# Pairing a helical minibinder with a mixed polar and nonpolar surface

This site on an NAD(P)-binding domain-containing protein poses two chemical problems at once. Its exposed phenylalanine, proline and methionine side chains call for nonpolar cover, while the polar groups beside them need hydrogen-bond partners if they are to give up water. The binder that has to meet both needs is a 73-residue minibinder. All structures and binding outcomes here are computed predictions, and none comes from an assay.

Target sequence: MKIIVFGATGNTGKRVLALGIKKGYEMTVFVRNPEKLYEQQGDQVAGQVKVVTQNIMDPQSVHESLSHQDAAVIAAGNVSQGEEFIRIVDNIVTQCEDHPLFSGRVWLMGGAGLLEIPHVRIMGNDLPGFPPMFQFHNQNLNRLQQTKLDWSIMCPGTMVDAIEESTSDSMHITEDILPLPFSENVRELSEAELAAHLFNRMQELNVAYEDVANCILNHLEVGGPFKGKRIGIAYRREM

Starting binder: SIMEMIKAYLNMIKHMNDDPEDVVAKALISEKLVKIVQEAGGDEEVMKKLSEEQKEIYKEAKKEVEERKKKRQ

A model of the two together, with the target as the first chain:
């Protein structure tokens, strides 16, 4: 498989790249600064990875980089960049649309606030008191929903370098809803009470960058079960 | 209740890391927290209802909010 990674020097992107190489995928990276890439990955990049050194905001460079790719992983940008994040994602998505030499398979990094609370089906980002900057993830979701692309959005909670003292090695993967158990009694909560309930549970969504990257790399197929889905990921609690 | 939201914000702050998104989110949540504490009767009244860990999180958050206000002046 031929995979292109946008944001390959970021925390998630560098794990996607490293695991993609280990899995024997034909990796392409779109980077602005290849020196950082070499520092992170070492000799593997020199012999096994196609490096495109260009500005991610250049439409033609992004368009050309997508030719003959079987999937794109968009790990570039984050909500702290504000509207620049929207423009980065919009440019990449625009170049993916109707591209005659691109598969149409796209993964985008989002956040757990894009997932809905079970039973009430309210998106976490829409609850009162949540920081408004996470609405940039909602805008990117809306952008993808307007396309015919085979898209998925990875929606982790806080990501960490490693989970060393996990009580479980198994993953709980969900579609469009939070990967946490909720009692039907949440239907009886006000929106403010529901927000406080969720905010007190956010640590249950902590997940290692490598586990997020591995989930993405195991679900790159066109027409797969995650087509058009927001993907929740958490560890099962087996104690 | 306003105390439930105060405790929820403290929990979020506790579990945030140093990623750029979390740094900005922590700053925004800290500002909301300080404001809602004042609406709930101020530091002394609210801190009586917090655990020692929650008090320490609040004190650090408030310190950072006050430091950001001074830099903007």
């Amino acid at each position: 498989m031929k995979i292109i990674v946008f944001g390959a020097t970021g925390n998630t992107g560098k794990r996607v790249l490293a695991l993609g190489i280990k899995k024997g995928y034909e990796m392409t990276v779109f980077v602005r600064n290849p020196e950082k890439l070499y520092e992170q990955q070492g000799d593997q990049v020199a012999g096994q990875v196609k490096v495109v050194t260009q500005n991610i905001m250049d439409p033609q460079s992004v368009h050309e980089s997508l030719s003959h790719q079987d999937a794109a992983v968009i790990a570039a940008g984050n909500v702290s960049q504000g509207e620049e994040f929207i423009r980065i994602v919009d440019n990449i998505v625009t170049q993916c649309e109707d591209h005659p030499l691109f598969s149409g398979r796209v993964w985008l990094m989002g956040g757990a606030g894009l997932l809905e609370i079970p039973h009430v089906r309210i998106m976490g980002n829409d609850l009162p008191g949540f920081p408004p900057m996470f609405q940039f993830h909602n805008q990117n979701l809306n952008r993808l929903q307007q396309t015919k692309l085979d898209w998925s959005i990875m929606c982790p909670g806080t990501m960490v370098d490693a989970i060393e003292e996990s009580t479980s090695d198994s993953m709980h993967i969900t579609e469009d809803i939070l990967p946490l158990p909720f009692s039907e009694n949440v239907r009886e909560l006000s929106e403010a009470e529901l927000a406080a309930h969720l905010f007190n549970r956010m640590q249950e969504l902590n997940v290692a960058y490598e586990d997020v990257a591995n989930c993405i790399l195991n679900h790159l197929e066109v027409g797969g079960p995650f087509k058009g889905k927001r993907i929740g990921i958490a560890y099962r609690r087996e104690m | 209740s306003i105390m439930e939201m105060i405790k929820a914000y403290l929990n979020m702050i506790k579990h945030m890391n140093d990623d750029p998104e979390d740094v900005v989110a922590k700053a925004l949540i800290s500002e909301k927290l300080v404001k809602i504490v004042q609406e709930a009767g101020g530091d002394e009244e609210v801190m009586k209802k917090l655990s020692e860990e929650q008090k320490e999180i609040y004190k650090e958050a408030k310190k950072e909010v006050e430091e950001r206000k001074k830099k903007r002046q």

In the starting model, the binder's helix 1 lies against target Phe199, and helix 2 covers target Pro131, Met133 and Phe134. The loop between the helices reaches target Met159 and Tyr209. Each mutant is made from, and compared with, the best design so far, called the incumbent.

## Helix 1 and the connecting loop

The first mutant combines Met5Tyr in helix 1, Asp19Tyr in the loop and Pro20Asn at the start of helix 2, and it is predicted to bind far less tightly than the incumbent. Before the edits, binder Met5 rests against target Phe199, Asp19 hydrogen-bonds to target Asn11 and Tyr209, and Pro20 grazes target Asn78 and Ser80. The mutant cannot be placed reliably on the target. The bulky tyrosines may fit poorly, but no single edit can be blamed, and all are dropped.

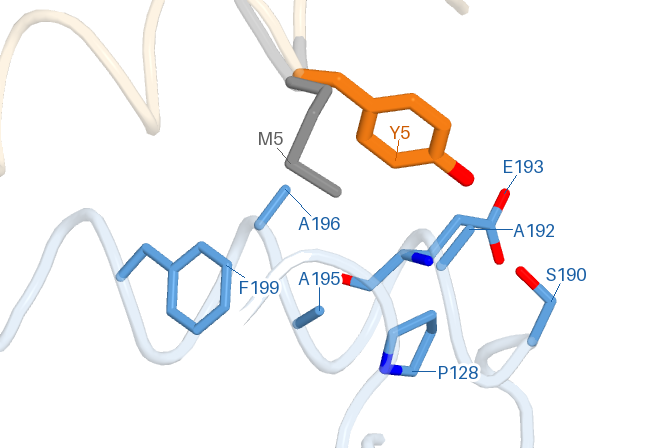
Met5Tyr, overlaid on the earlier design's pose, with the old side chain gray, the new one orange and target residues including Ala196 and Phe199 blue. Each close-up shows one of several predicted models, with close polar atoms joined by dashes; the text follows the consensus of the predictions, so the two can differ.

The Tyr9Met edit is predicted to hurt binding severely. From helix 1, binder Tyr9 hydrogen-bonds to the backbone of target Gly129 and lies against both that residue and target Phe199. With methionine, no dependable binding arrangement emerges. A flexible nonpolar chain apparently cannot replace a ring bearing a hydroxyl, so the tyrosine stays.

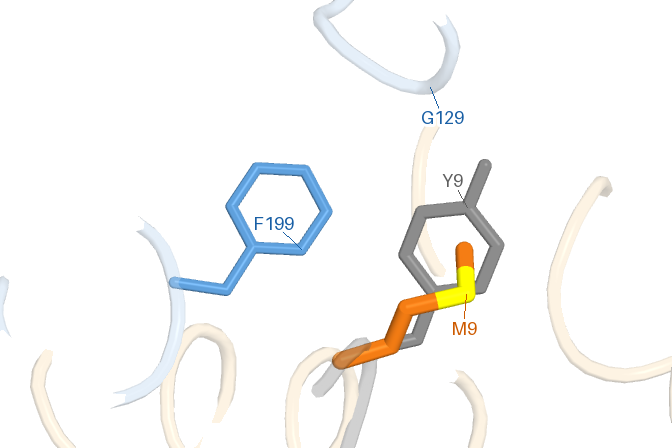
Tyr9Met beside target Gly129 and Phe199.

## The two helices, at the interface and behind it

In the Ile36Leu mutant, predicted recognition of the target is better, and it becomes the incumbent. Neither isomer makes lasting contact with the target from this helix 2 position, and binder Asp19 loses its hydrogen bond to target Asn11. The contacts do not explain the gain.

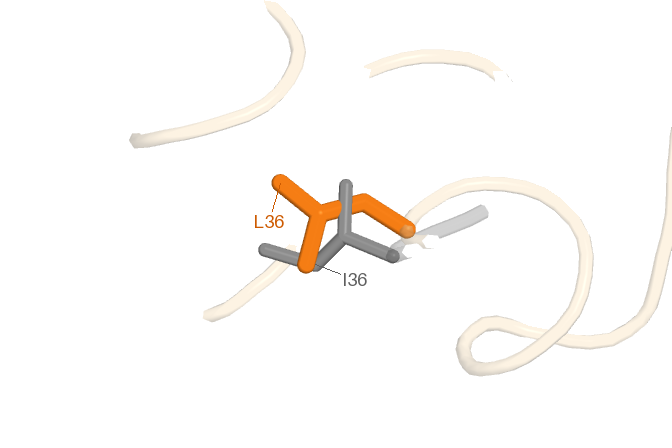
Ile36Leu, with no target residue near enough to draw.

For Ala8Gly and His15Phe in helix 1, together with Asn17Ser in the loop, the prediction is better binding. Binder Ala8 sits against target Ala196 and Phe199, whereas glycine only skims target Phe199 and Asn200. Phe15 keeps the histidine's contact with target Gln203, and Ser17 gives up the asparagine's hydrogen bond to the backbone of target Met159.

Elsewhere, the backbone of binder Glu4 gains a hydrogen bond to target Asn200, and Asp19 recovers its bond to target Asn11. Removing a methyl group may let helix 1 settle differently, though no edit is tested alone. All three are carried forward.

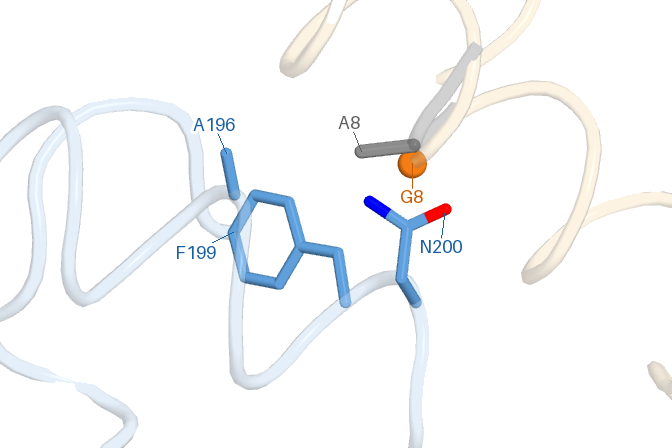
Ala8Gly near target Ala196, Phe199 and Asn200.

Mutant Leu28Trp has higher predicted affinity than the incumbent and replaces it. Leucine at this helix 2 position reaches only target Met133, while tryptophan spreads across target Gly129, Phe130, Pro131, Pro132 and Met133. The broad indole plausibly suits this stretch because proline rings stack well against aromatic faces.

Other contacts shift too. Binder Ser17 now hydrogen-bonds to the backbone of target Met159, and the backbone of binder Phe15 to target Asn206. Binder Met12, Asp19 and Val24 lose their respective contacts with target Phe130, Asn11 and Met133.

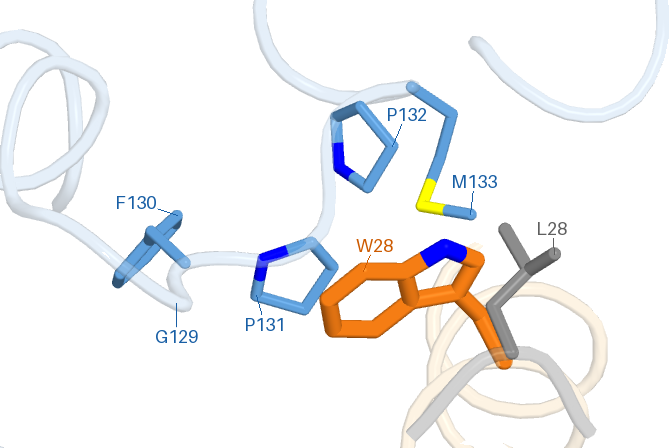
Leu28Trp with the target stretch from Gly129 to Met133.

## Around target Met159 and Phe199

The Ser17Ala mutant is predicted to bind about as tightly as the incumbent, which stays. Lacking a hydroxyl, alanine loses the bond to the target's Met159 backbone and only brushes target Thr158 through Val160. That bond may be worth little more than the bonds to water it replaces.

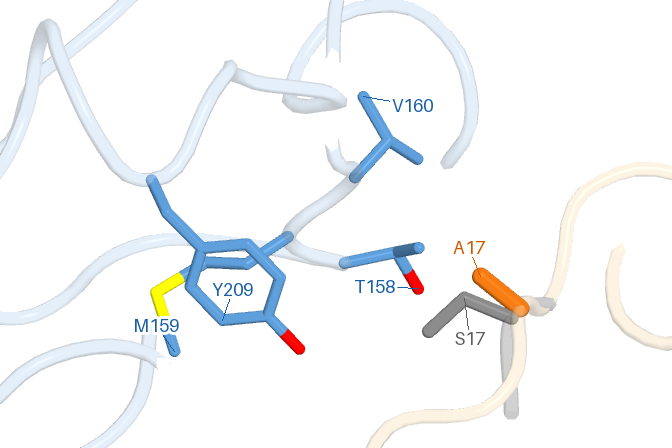
Ser17Ala near target Thr158, Met159 and Val160.

Together, Gly8Leu, Tyr9Gln and Ser17Arg are predicted to hurt binding greatly and are discarded. Binder Leu8 meets target Ala196 and Phe199, and Arg17 trades the bond to target Met159 for contact with Thr158. Binder Gln9 loses the tyrosine's bond to target Gly129 and scarcely reaches Phe199. Helix 1 also loses the bond from Glu4 to target Asn200 and the contact between Met5 and target Phe199. Given Tyr9Met, the missing tyrosine is a likely contributor, but the other edits may share the blame.

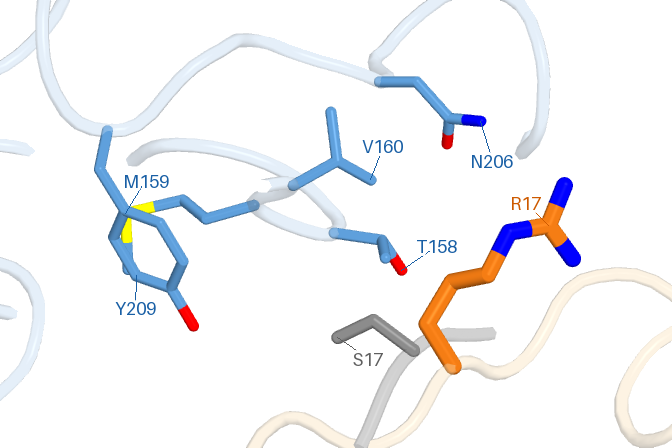
Ser17Arg with target Thr158, Met159, Asn206 and Tyr209.

In the Met5Val mutant, predicted recognition is essentially intact, and the incumbent is retained. Binder Met5 lies against target Ala196 and Phe199, while the shorter valine makes only glancing contact with Ala196. The reach of methionine therefore seems dispensable, which does not mean that the earlier tyrosine would fit.

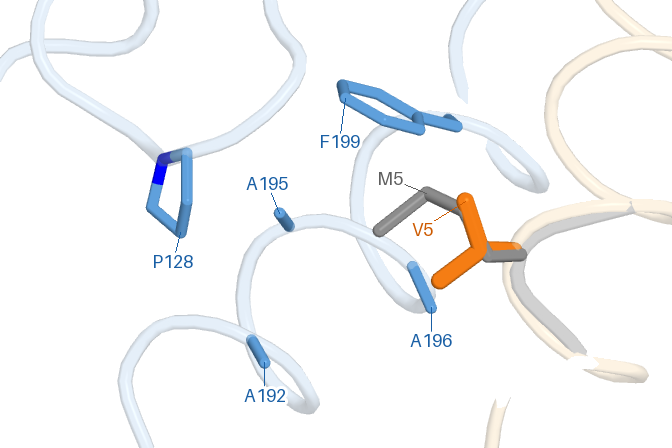
Met5Val facing target Ala196 and Phe199.

## Helix 2 near target Thr158 and Phe134

For Asp22Leu, the computed call is worse binding, so aspartate stays. Binder Asp22 touches and hydrogen-bonds to target Thr158, whereas leucine turns to target Phe134. The backbone of binder Phe15 switches from target Asn206 to Thr158, and the binder's loop loses its bonds to target Met159 and Tyr209. The new nonpolar contact apparently fails to repay the disturbance of this polar network.

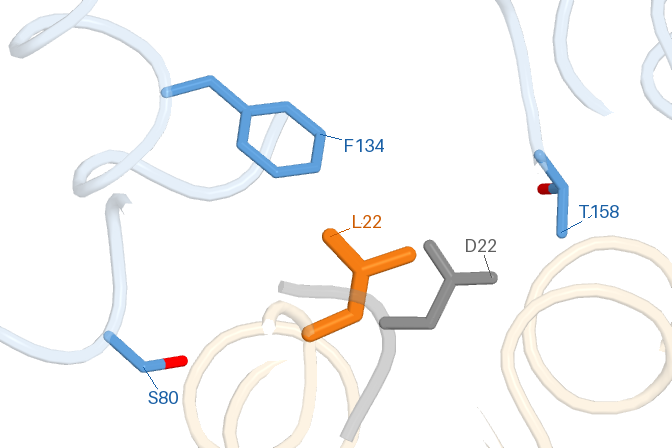
Asp22Leu among target Ser80, Phe134 and Thr158.

Mutant Ala25Gly has predicted affinity similar to the incumbent's and is not adopted. The alanine methyl nestles against target Pro131 and Phe134, and glycine leaves only faint contact there. This small piece of nonpolar cover seems to contribute little.

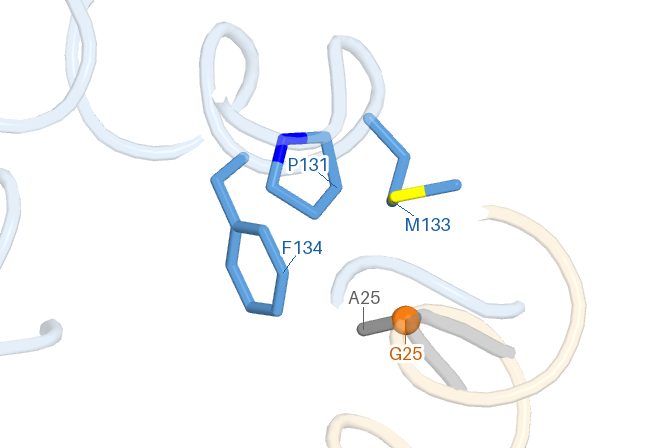
Ala25Gly beside target Pro131, Met133 and Phe134.

## The rim and the polar contacts around the loop

The Ser1Met mutant is expected to bind about as tightly as the incumbent, so serine remains. Serine at the binder's N terminus has no persistent target partner, while methionine reaches target Ala192 and Glu193. Restraining a mobile chain end may cost as much as this contact returns.

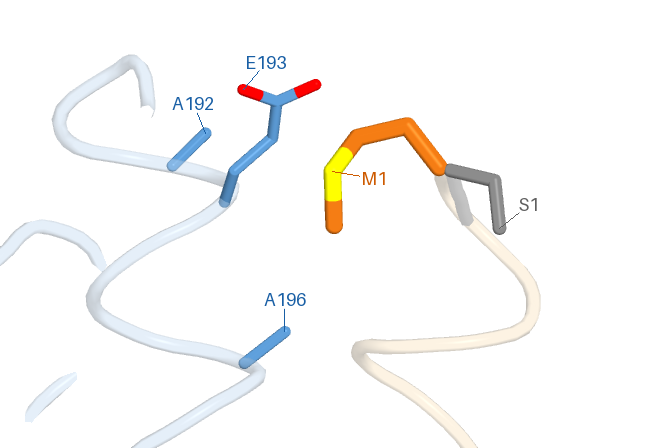
Ser1Met near target Ala192, Glu193 and Ala196.

The Asp19Gly edit hurts predicted binding and is set aside. The binder's carboxylate accepts a hydrogen bond from target Tyr209, whereas glycine has no stable contact. Binder Glu21 takes over bonding to that tyrosine, but Phe15 and Ser17 lose their bonds to target Asn206 and Met159. Aspartate may both anchor the loop and help hold its shape.

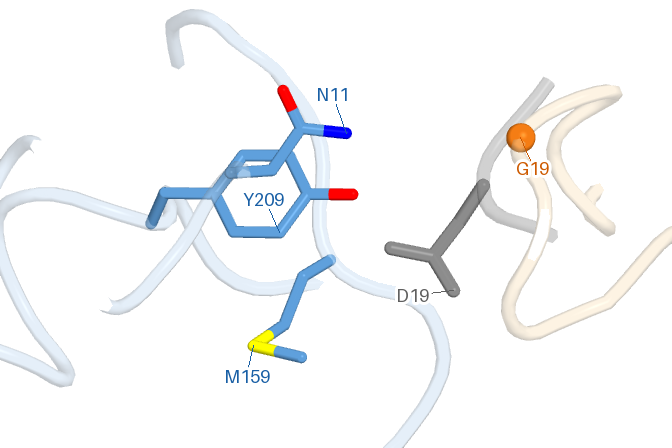
Asp19Gly with target Asn11, Met159 and Tyr209.

In the mutant carrying Ser17Arg, Asp19Ala and Ala25Ser, predicted recognition is poorer, and none of the edits is kept. Binder Arg17 exchanges the bond to target Met159 for a salt bridge with target Asp161. Binder Ser25 keeps alanine's contacts and adds target Met133. However, binder Ala19 cannot hydrogen-bond to target Tyr209, and Glu21 lets go of target Val79. Losing the aspartate is a plausible cause, consistent with Asp19Gly, although this mutant does not isolate it.

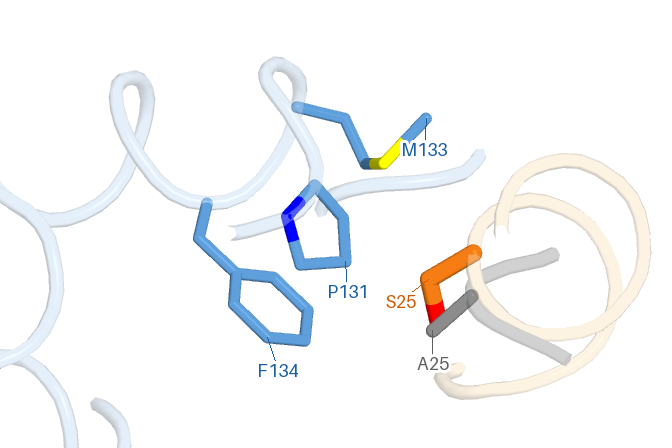
Ala25Ser next to target Pro131, Met133 and Phe134.

For Phe15Asn, the prediction is no real difference in binding, and phenylalanine stays. Both side chains lie against target Gln203. Asparagine hydrogen-bonds to target Thr158 and Asn206, while binder Asp22 loses its own bond to Thr158 and Ser17 its bond to target Met159. The polar gains and losses may roughly cancel.

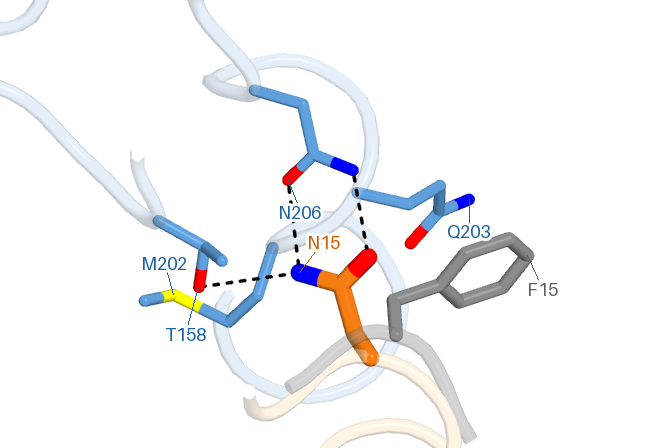
Phe15Asn among target Thr158, Met202, Gln203 and Asn206.

Mutant Val24Tyr has a modelled affinity close to the incumbent's and does not displace it. On helix 2, valine contacts target Ser80, and tyrosine extends that contact to target Val79 and Met133. The contacts do not explain why the wider coverage brings no gain.

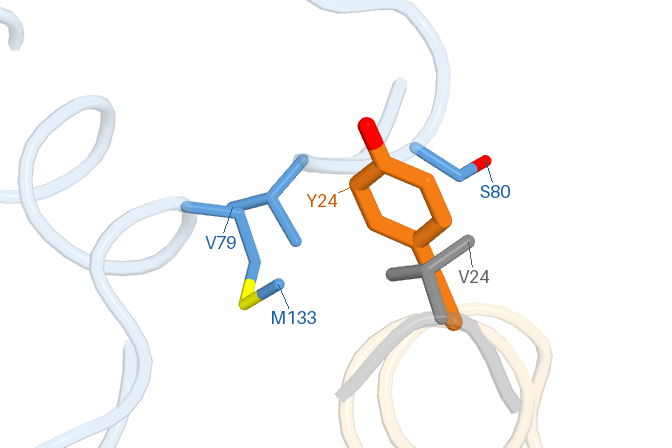
Val24Tyr beside target Val79, Ser80 and Met133.

## The interface as a whole

The best design in the series carries Ala8Gly, His15Phe, Asn17Ser, Leu28Trp and Ile36Leu. It is predicted to bind far better than the starting binder, and its interface is modelled with confidence.

Final binder: SIMEMIKGYLNMIKFMSDDPEDVVAKAWISEKLVKLVQEAGGDEEVMKKLSEEQKEIYKEAKKEVEERKKKRQ

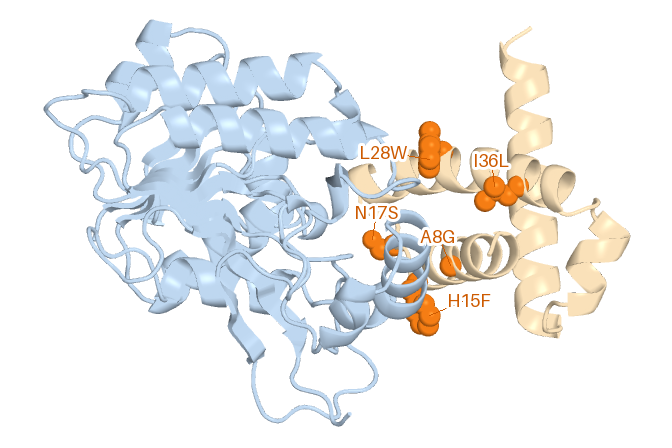
The whole final complex, with the target pale blue, the binder pale orange and side chains that differ from the start shown as orange spheres.

The predictions favor aromatic side chains against the target's Gly129 to Met133 stretch: tryptophan at binder position 28 to span it, and tyrosine at 9 to bond to its backbone while touching target Phe199. On the polar side, they favor aspartates at binder positions 19 and 22, facing target Tyr209 and Thr158. They also prefer binder Leu36, for reasons the contacts leave open, and Gly8, Phe15 and Ser17 as a group.

Binder positions 1, 5, 15, 17, 24 and 25 each tolerate the single edit tried there, so added contact alone does not ensure tighter predicted binding. The edits to avoid are those that remove binder Tyr9 or strip the hydrogen-bonding side chains from positions 19 and 22.